Minibinder design against a C-type lysozyme inhibitor domain-containing protein from unclassified Halobacteriovorax

Target sequence: MTLLLALVSSISISAREFNCNIKMNGEEVHNTSFKVSAGESIKFADSPSLKFYLKSMKDDKFELQAYDVEKASRTYAIGKVRESGDILNYTLWTRSALIESECLLK

Starting binder sequence: MTLEEVYDVLYIYKNIKGPENFTFVFEEEYSREEIRELIGELFRIVSERYDEERKILIYEVERKR

The predicted pose of the binder on its target:
């Protein structure tokens, strides 16, 4: 019986902690803190018709995405976020709403 | 949101401290030419593209010097 326990020892990729804020028509509707590991995509906010995701990509890139369930459509912004205090932002003008999304690396 | 209201929001972004770059995304509701004019008045447009599959207009911009 061969045990491959050495393979368990590590994907030691430090998770990054974010605080993400969403405003709809100027009012804050979500303020959420969470951790994202490399390659992970986290749904950090859920509104009646919109789902918001932050995805960790290679080279310190992150994708901030809004998915509209009724329209079956996605919008997104991608940017590098490397140091505490860095911000990825994304502003969406829809037919009915202004949606401002901002994720801050803690 | 009217074009005047879009301009008001853009003007706020122009005048507050914050990121040097922004991503602005617009659904089909708006005229591409009118939106480009408003954005270009206040920011330097780095990229303008239309995503046909999603029917959205996407601007990547940075602050003017």
């Amino acid at each position: 019986m061969t045990l491959l326990l050495a393979l368990v020892s590590s994907i030691s990729i430090s998770a990054r902690e974010f605080n993400c804020n969403i405003k709809m028509n100027g009012e804050e509707v979500h303020n959420t803190s969470f951790k994202v590991s490399a390659g992970e995509s986290i749904k950090f906010a859920d509104s009646p018709s919109l789902k918001f995701y932050l995805k960790s990509m290679k080279d310190d890139k992150f994708e901030l995405q809004a998915y509209d369930v009724e329209k079956a459509s996605r919008t997104y912004a991608i940017g590098k976020v490397r140091e505490s205090g860095d911000i990825l932002n994304y502003t969406l003008w829809t037919r009915s709403a202004l949606i401002e999304s901002e994720c801050l690396l803690k | 949101m009217t074009l005047e209201e879009v301009y008001d929001v853009l003007y706020i972004y122009k005048n507050i401290k914050g990121p040097e770059n922004f991503t602005f995304v617009f659904e089909e509701e708006y005229s591409r030419e009118e939106i480009r004019e408003l954005i270009g008045e206040l920011f330097r447009i780095v990229s303008e593209r239309y995503d046909e599959e999603r029917k959205i207009l996407i601007y990547e911009v940075e602050r003017k010097r």

All the structures and binding effects described here were predicted by computation, and none was measured.

Round 1. We began with F24->N, made on the starting design, our first reference. F24, in the binder's first strand, rested against the target's T91 and W93. The predicted verdict on binding was strongly unfavorable, and the reference stood. The variant could not be placed on the target with confidence, probably because a small polar amide cannot cover the surface that a phenyl ring did.

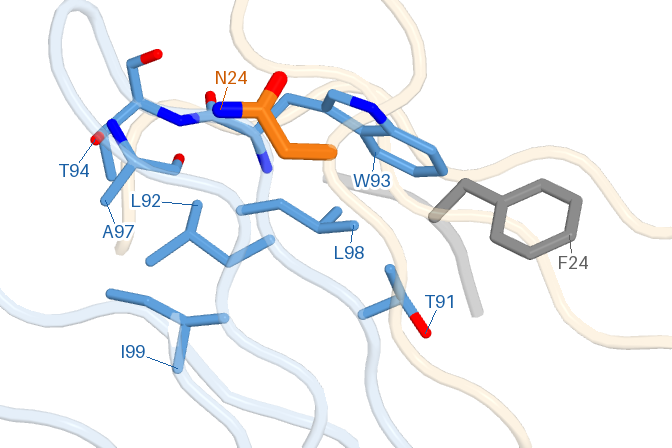
F24->N overlaid on the earlier design's pose near target T91, W93 and L98, with the old side chain gray, the new one orange and target residues blue. In every panel, a dashed line is a polar contact in that particular model; the text follows the consensus of the predictions, so the two can differ.

Round 2. Next door came V25->N. The valine touched target T75, Y90 and L92, while its backbone paired with T91 and W93. The mutation compromised predicted affinity and was dropped. The asparagine kept the pairing and hydrogen-bonded to the backbone of target Y76 and T91, but lost touch with Y90. Those polar bonds apparently did not repay the loss of hydrophobic packing.

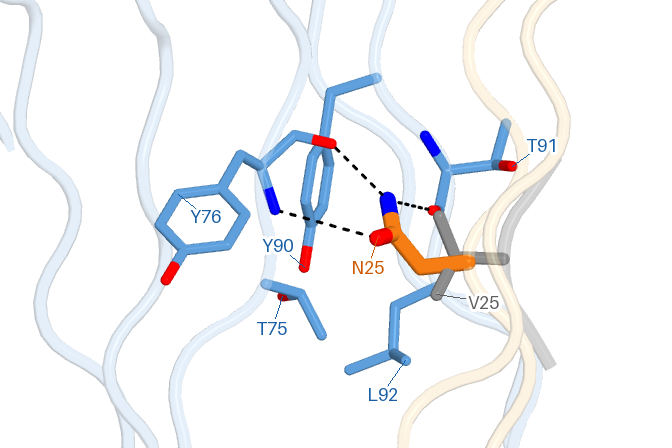
V25->N among target T75, Y76, Y90, T91 and L92.

Round 3. This round combined V6->W, T23->G and R54->E. V6, in the first helix, touched target W93; T23 lay against A77 and paired with the backbone of T91; and R54, in a loop, sat against the like-charged R74. Relative to the reference, the variant was predicted to bind far worse, and we left it behind. No reliable pose emerged. Glycine may have loosened the strand, or tryptophan crowded W93, but the blame could not be assigned.

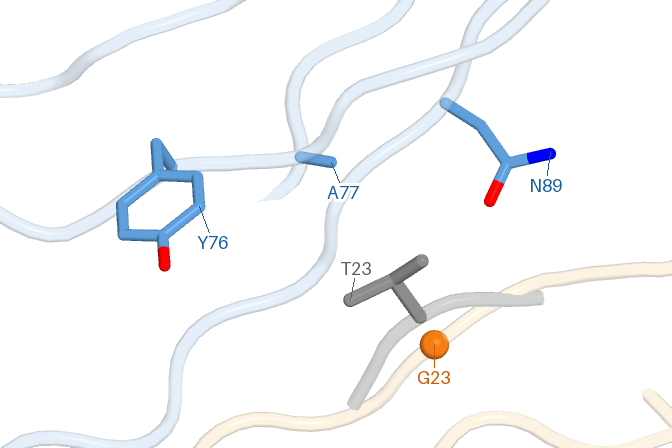
T23->G overlaid on the earlier design's pose, beside target Y76, A77 and N89.

Round 4. Then came F26->E, at a strand residue whose ring leaned on target W93. We would expect binding far weaker than the reference's, so F26 stayed. The model found no convincing placement. A carboxylate is costly to bury, and was likely a poor neighbor for the tryptophan.

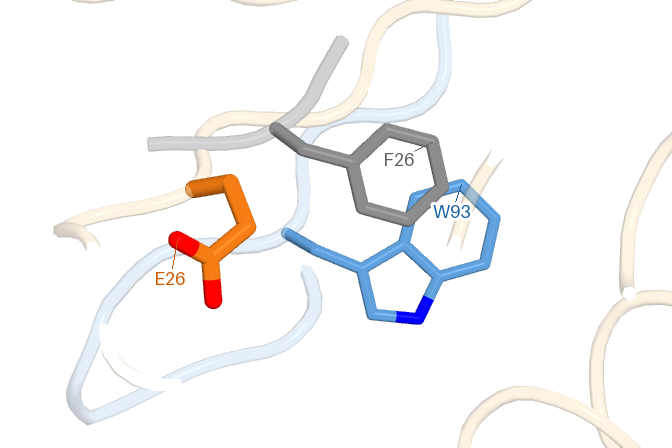
F26->E overlaid on the earlier design's pose, next to target W93.

Round 5. In the binder's second strand, R49->Q replaced an arginine that hydrogen-bonded to target Y76. The model said the interface was about as strong as before, and the reference was unchanged. The glutamine made no lasting contact with the target, which suggested that the bond to Y76 had been worth little.

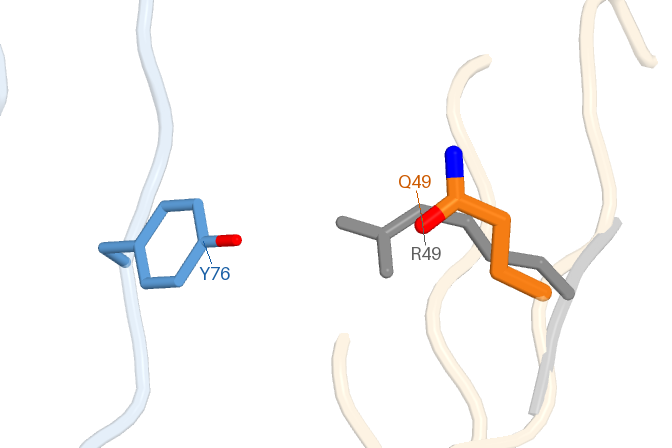
R49->Q near target Y76.

Round 6. Back in the first helix, we tried Y13->K. The tyrosine lay against target T91 and hydrogen-bonded to it and to E100. The computed verdict was strongly favorable, and this variant became the reference. The lysine touched both residues and formed a salt bridge with E100, so charge pairing probably explained much of the gain. The binder's strand contacts also adjusted: F22 met target N89, and T23 took over from N21 in bonding to that residue's backbone. R49 let go of Y76.

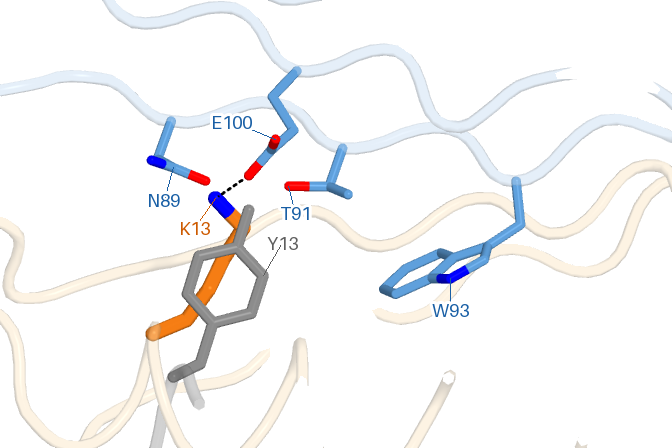
Y13->K with target N89, T91, W93 and E100.

Round 7. M1->K, V9->T and E27->D came together. M1, at the binder's tip, and V9, in the helix, both touched target W93 and L98. E27, just past the first strand, paired with the backbone of W93, touched T94, and formed a salt bridge with K71 while lying near the like-charged D68. The mutations boosted predicted affinity, and all three were carried forward.

K1 kept the methionine's contacts, reached A97, hydrogen-bonded to target N25, and made backbone bonds with T94 and R95. T9 kept the valine's contacts, D27 was no longer near either charge, and binder Y30 settled against W93 and T94. Better anchoring around this target loop was a plausible cause, though no single mutation could claim the credit.

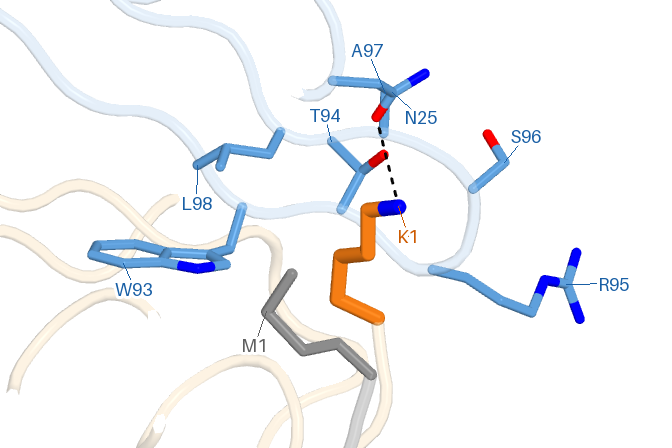
M1->K beside target N25 and the stretch from W93 to L98.

Round 8. We returned to the second strand with R49->H, where the arginine now had no stable target contact. Relative to the reference, the variant was predicted to bind worse, and we kept R49. The histidine only grazed target Y76, and binder R54 came near the like-charged R74. These small changes did not clearly explain the loss.

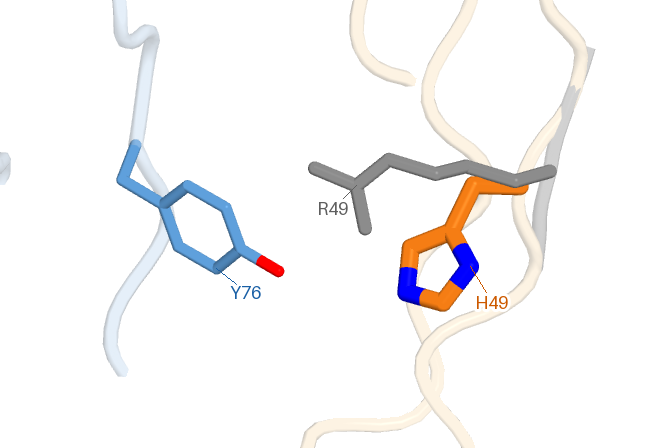
R49->H near target Y76.

Round 9. F22->L changed a first-strand residue that lay against target N89. Expected binding was far weaker than the reference's, and the mutation was discarded. Leucine still touched N89, so the contacts offered no explanation. Perhaps the larger, flat ring helped hold the binder's strand in position.

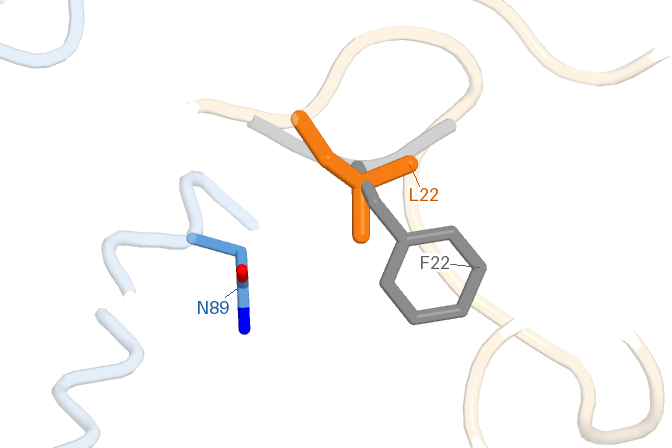
F22->L beside target N89.

Round 10. Here we combined K1->G, V25->Y and F26->M. K1 gripped target N25 and the stretch from W93 to L98, V25 touched T75 and L92, and F26 leaned on W93. The model said the interface was greatly weakened, so none was kept. G1 retained only its backbone bonds, M26 still touched W93, and Y25 added contacts with Y76 and Y90, while binder T23 lost its pairing with T91. Removing the lysine side chain or the ring at 26 could have been costly, but the tyrosine's own effect could not be separated out.

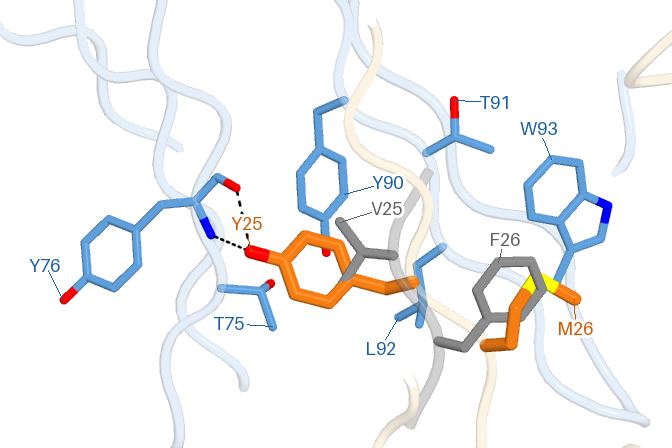
V25->Y and F26->M with target T75, Y76, Y90, L92 and W93.

Round 11. The next set was V6->M, T23->N and E29->D. V6 touched target W93, T23 lay against A77 and bonded to the backbone at N89 and T91, and E29, in a loop, formed a salt bridge with R95. The predicted verdict was strongly unfavorable, and the reference held. M6 still touched W93, but N23 traded the threonine's contacts for a hydrogen bond to the backbone of target I78. The shorter D29 touched R95 without the salt bridge, while binder K13 gained one with E102. Disturbed strand pairing was a likely contributor, though it was not tested alone.

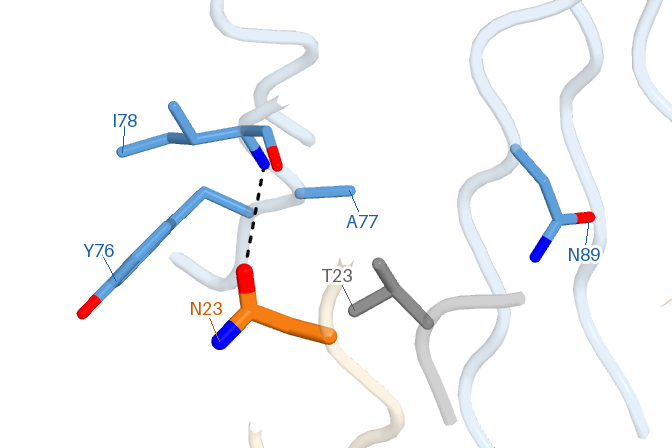
T23->N among target Y76, A77, I78 and N89.

Round 12. We then tried V25->F, with the valine touching target T75 and L92. The mutation raised predicted affinity and entered the reference. The phenylalanine kept those contacts and the backbone pairing with T91 and W93, and it also reached Y90. Binder R54 gained a hydrogen bond to the backbone of R74. A larger nonpolar side chain seemed to fill this patch more completely.

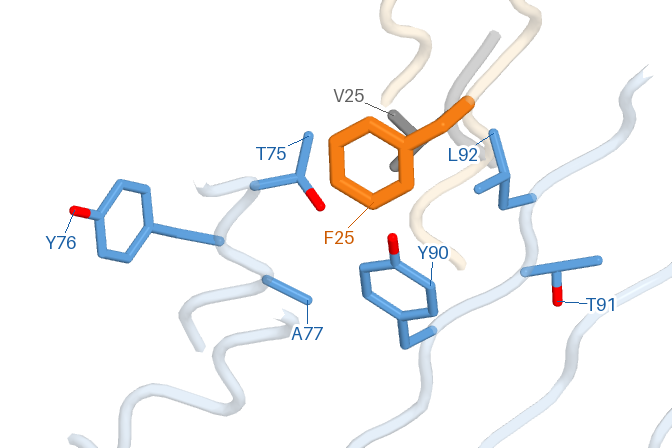
V25->F among target T75, Y76, A77, Y90, T91 and L92.

Round 13. In the binder's third strand, I56->Y replaced an isoleucine that touched target T75. Relative to the reference, the variant was predicted to bind about the same, and I56 stayed. The tyrosine kept T75, reached L92 and hydrogen-bonded to K71. There was room for a ring, but the added contacts appeared to buy little.

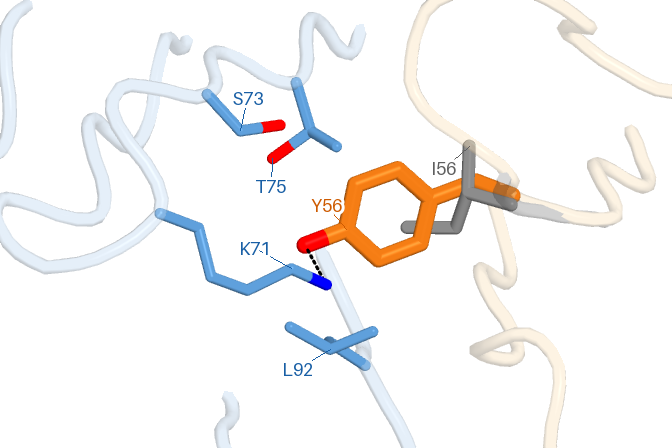
I56->Y with target K71, S73, T75 and L92.

Round 14. D27->E restored the original residue at a position that paired with the backbone of target W93 and touched T94. We would expect binding on par with the reference's, which kept D27. Glutamate preserved those contacts and recovered the salt bridge with K71, evidently to little effect. This suggested that the gain in round 7 owed more to the other mutations.

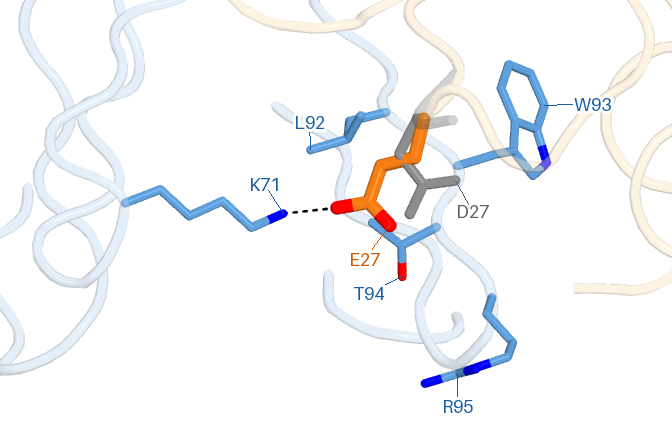
D27->E near target K71, W93 and T94.

Round 15. F25->Q replaced the ring lying against target T75, Y90 and L92. The model said the interface was much weaker, and F25 was retained. Like asparagine earlier, glutamine hydrogen-bonded to the backbone of Y76 and T91 but missed Y90. Binder N21 and T23 also lost their backbone bonds to N89. Again, an amide seemed a poor substitute for nonpolar bulk here.

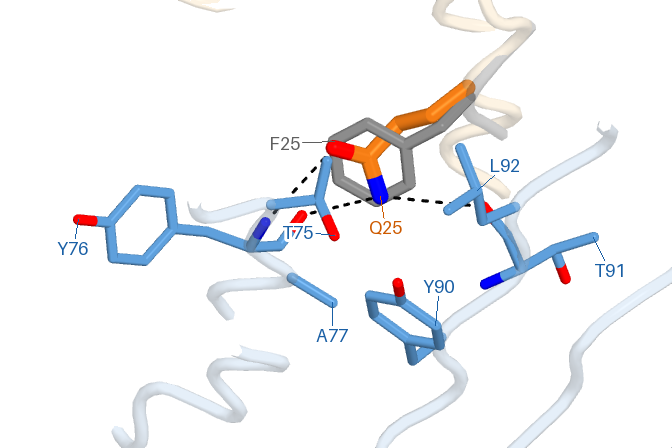
F25->Q among target T75, Y76, Y90, T91 and L92.

Round 16. With F22->E, we revisited the ring beside target N89. The computed verdict was strongly unfavorable, and the mutation was set aside. Glutamate only brushed N89 and T91, the binder shifted on the target, and K1 lost its hold on target N25, W93 and T94. Together with the leucine result, this suggested that the ring helped set the pose.

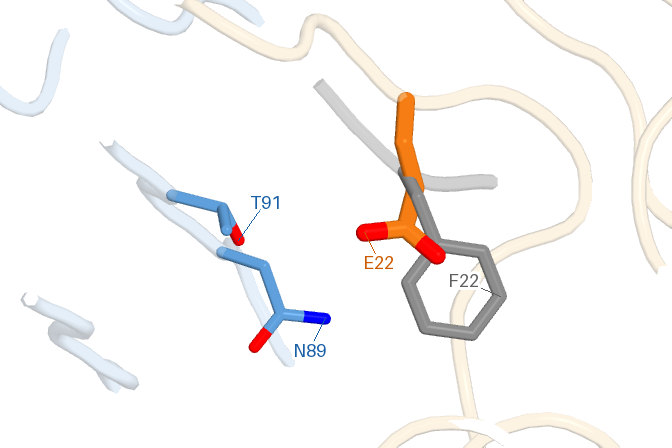
F22->E near target N89 and T91.

Round 17. F24->L changed the ring resting on target T91 and W93. The mutation severely compromised predicted affinity, and the reference stood. As with asparagine, no dependable pose was found. Being hydrophobic was apparently not enough, and the position seemed to need phenylalanine's size or flat shape.

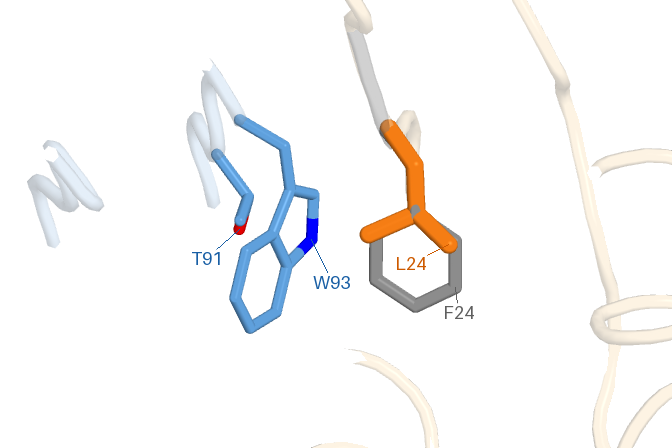
F24->L overlaid on the earlier design's pose, beside target T91 and W93.

The best design overall came from round 12 and carried M1->K, V9->T, Y13->K, V25->F and E27->D. It was predicted to bind far better than the starting design, with a confidently modelled interface.

Final binder sequence: KTLEEVYDTLYIKKNIKGPENFTFFFDEEYSREEIRELIGELFRIVSERYDEERKILIYEVERKR

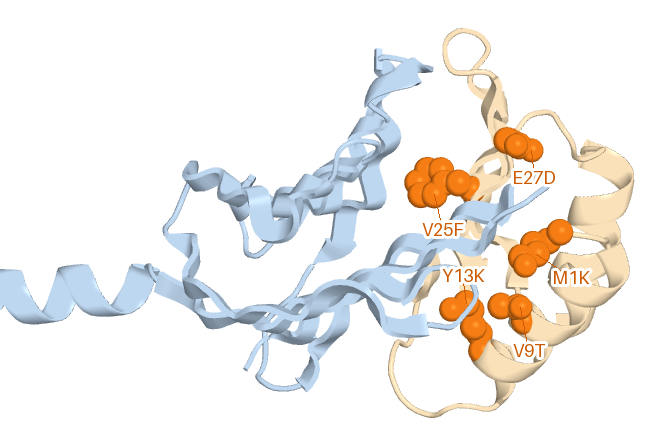
The whole final complex, with the target pale blue, the binder pale orange and the side chains that differ from the start shown as orange spheres.

So what did this target want? The predictions favored a binder strand, roughly residues 21 to 27, paired with the target's backbone from N89 to W93. They favored phenylalanine at binder 22, 24 and 26, the latter two against target W93, and at 25, facing T75, Y90 and L92. Binder V6, T9, L10 and Y30 also gathered around W93. Among polar residues, the clearest preference was for lysine at 13, opposite target E100. K1 and T23 looked worth keeping, although they were only changed alongside other positions.

The predictions argued against the amides and acids tried at 22, 24, 25 and 26, against leucine at 22 or 24, and against histidine at 49. Extra polar bonds from 27 or 56 to target K71 brought no clear benefit. The modelled interface did best with its strand pairing intact, aromatic rings along that strand, and a positive charge facing E100.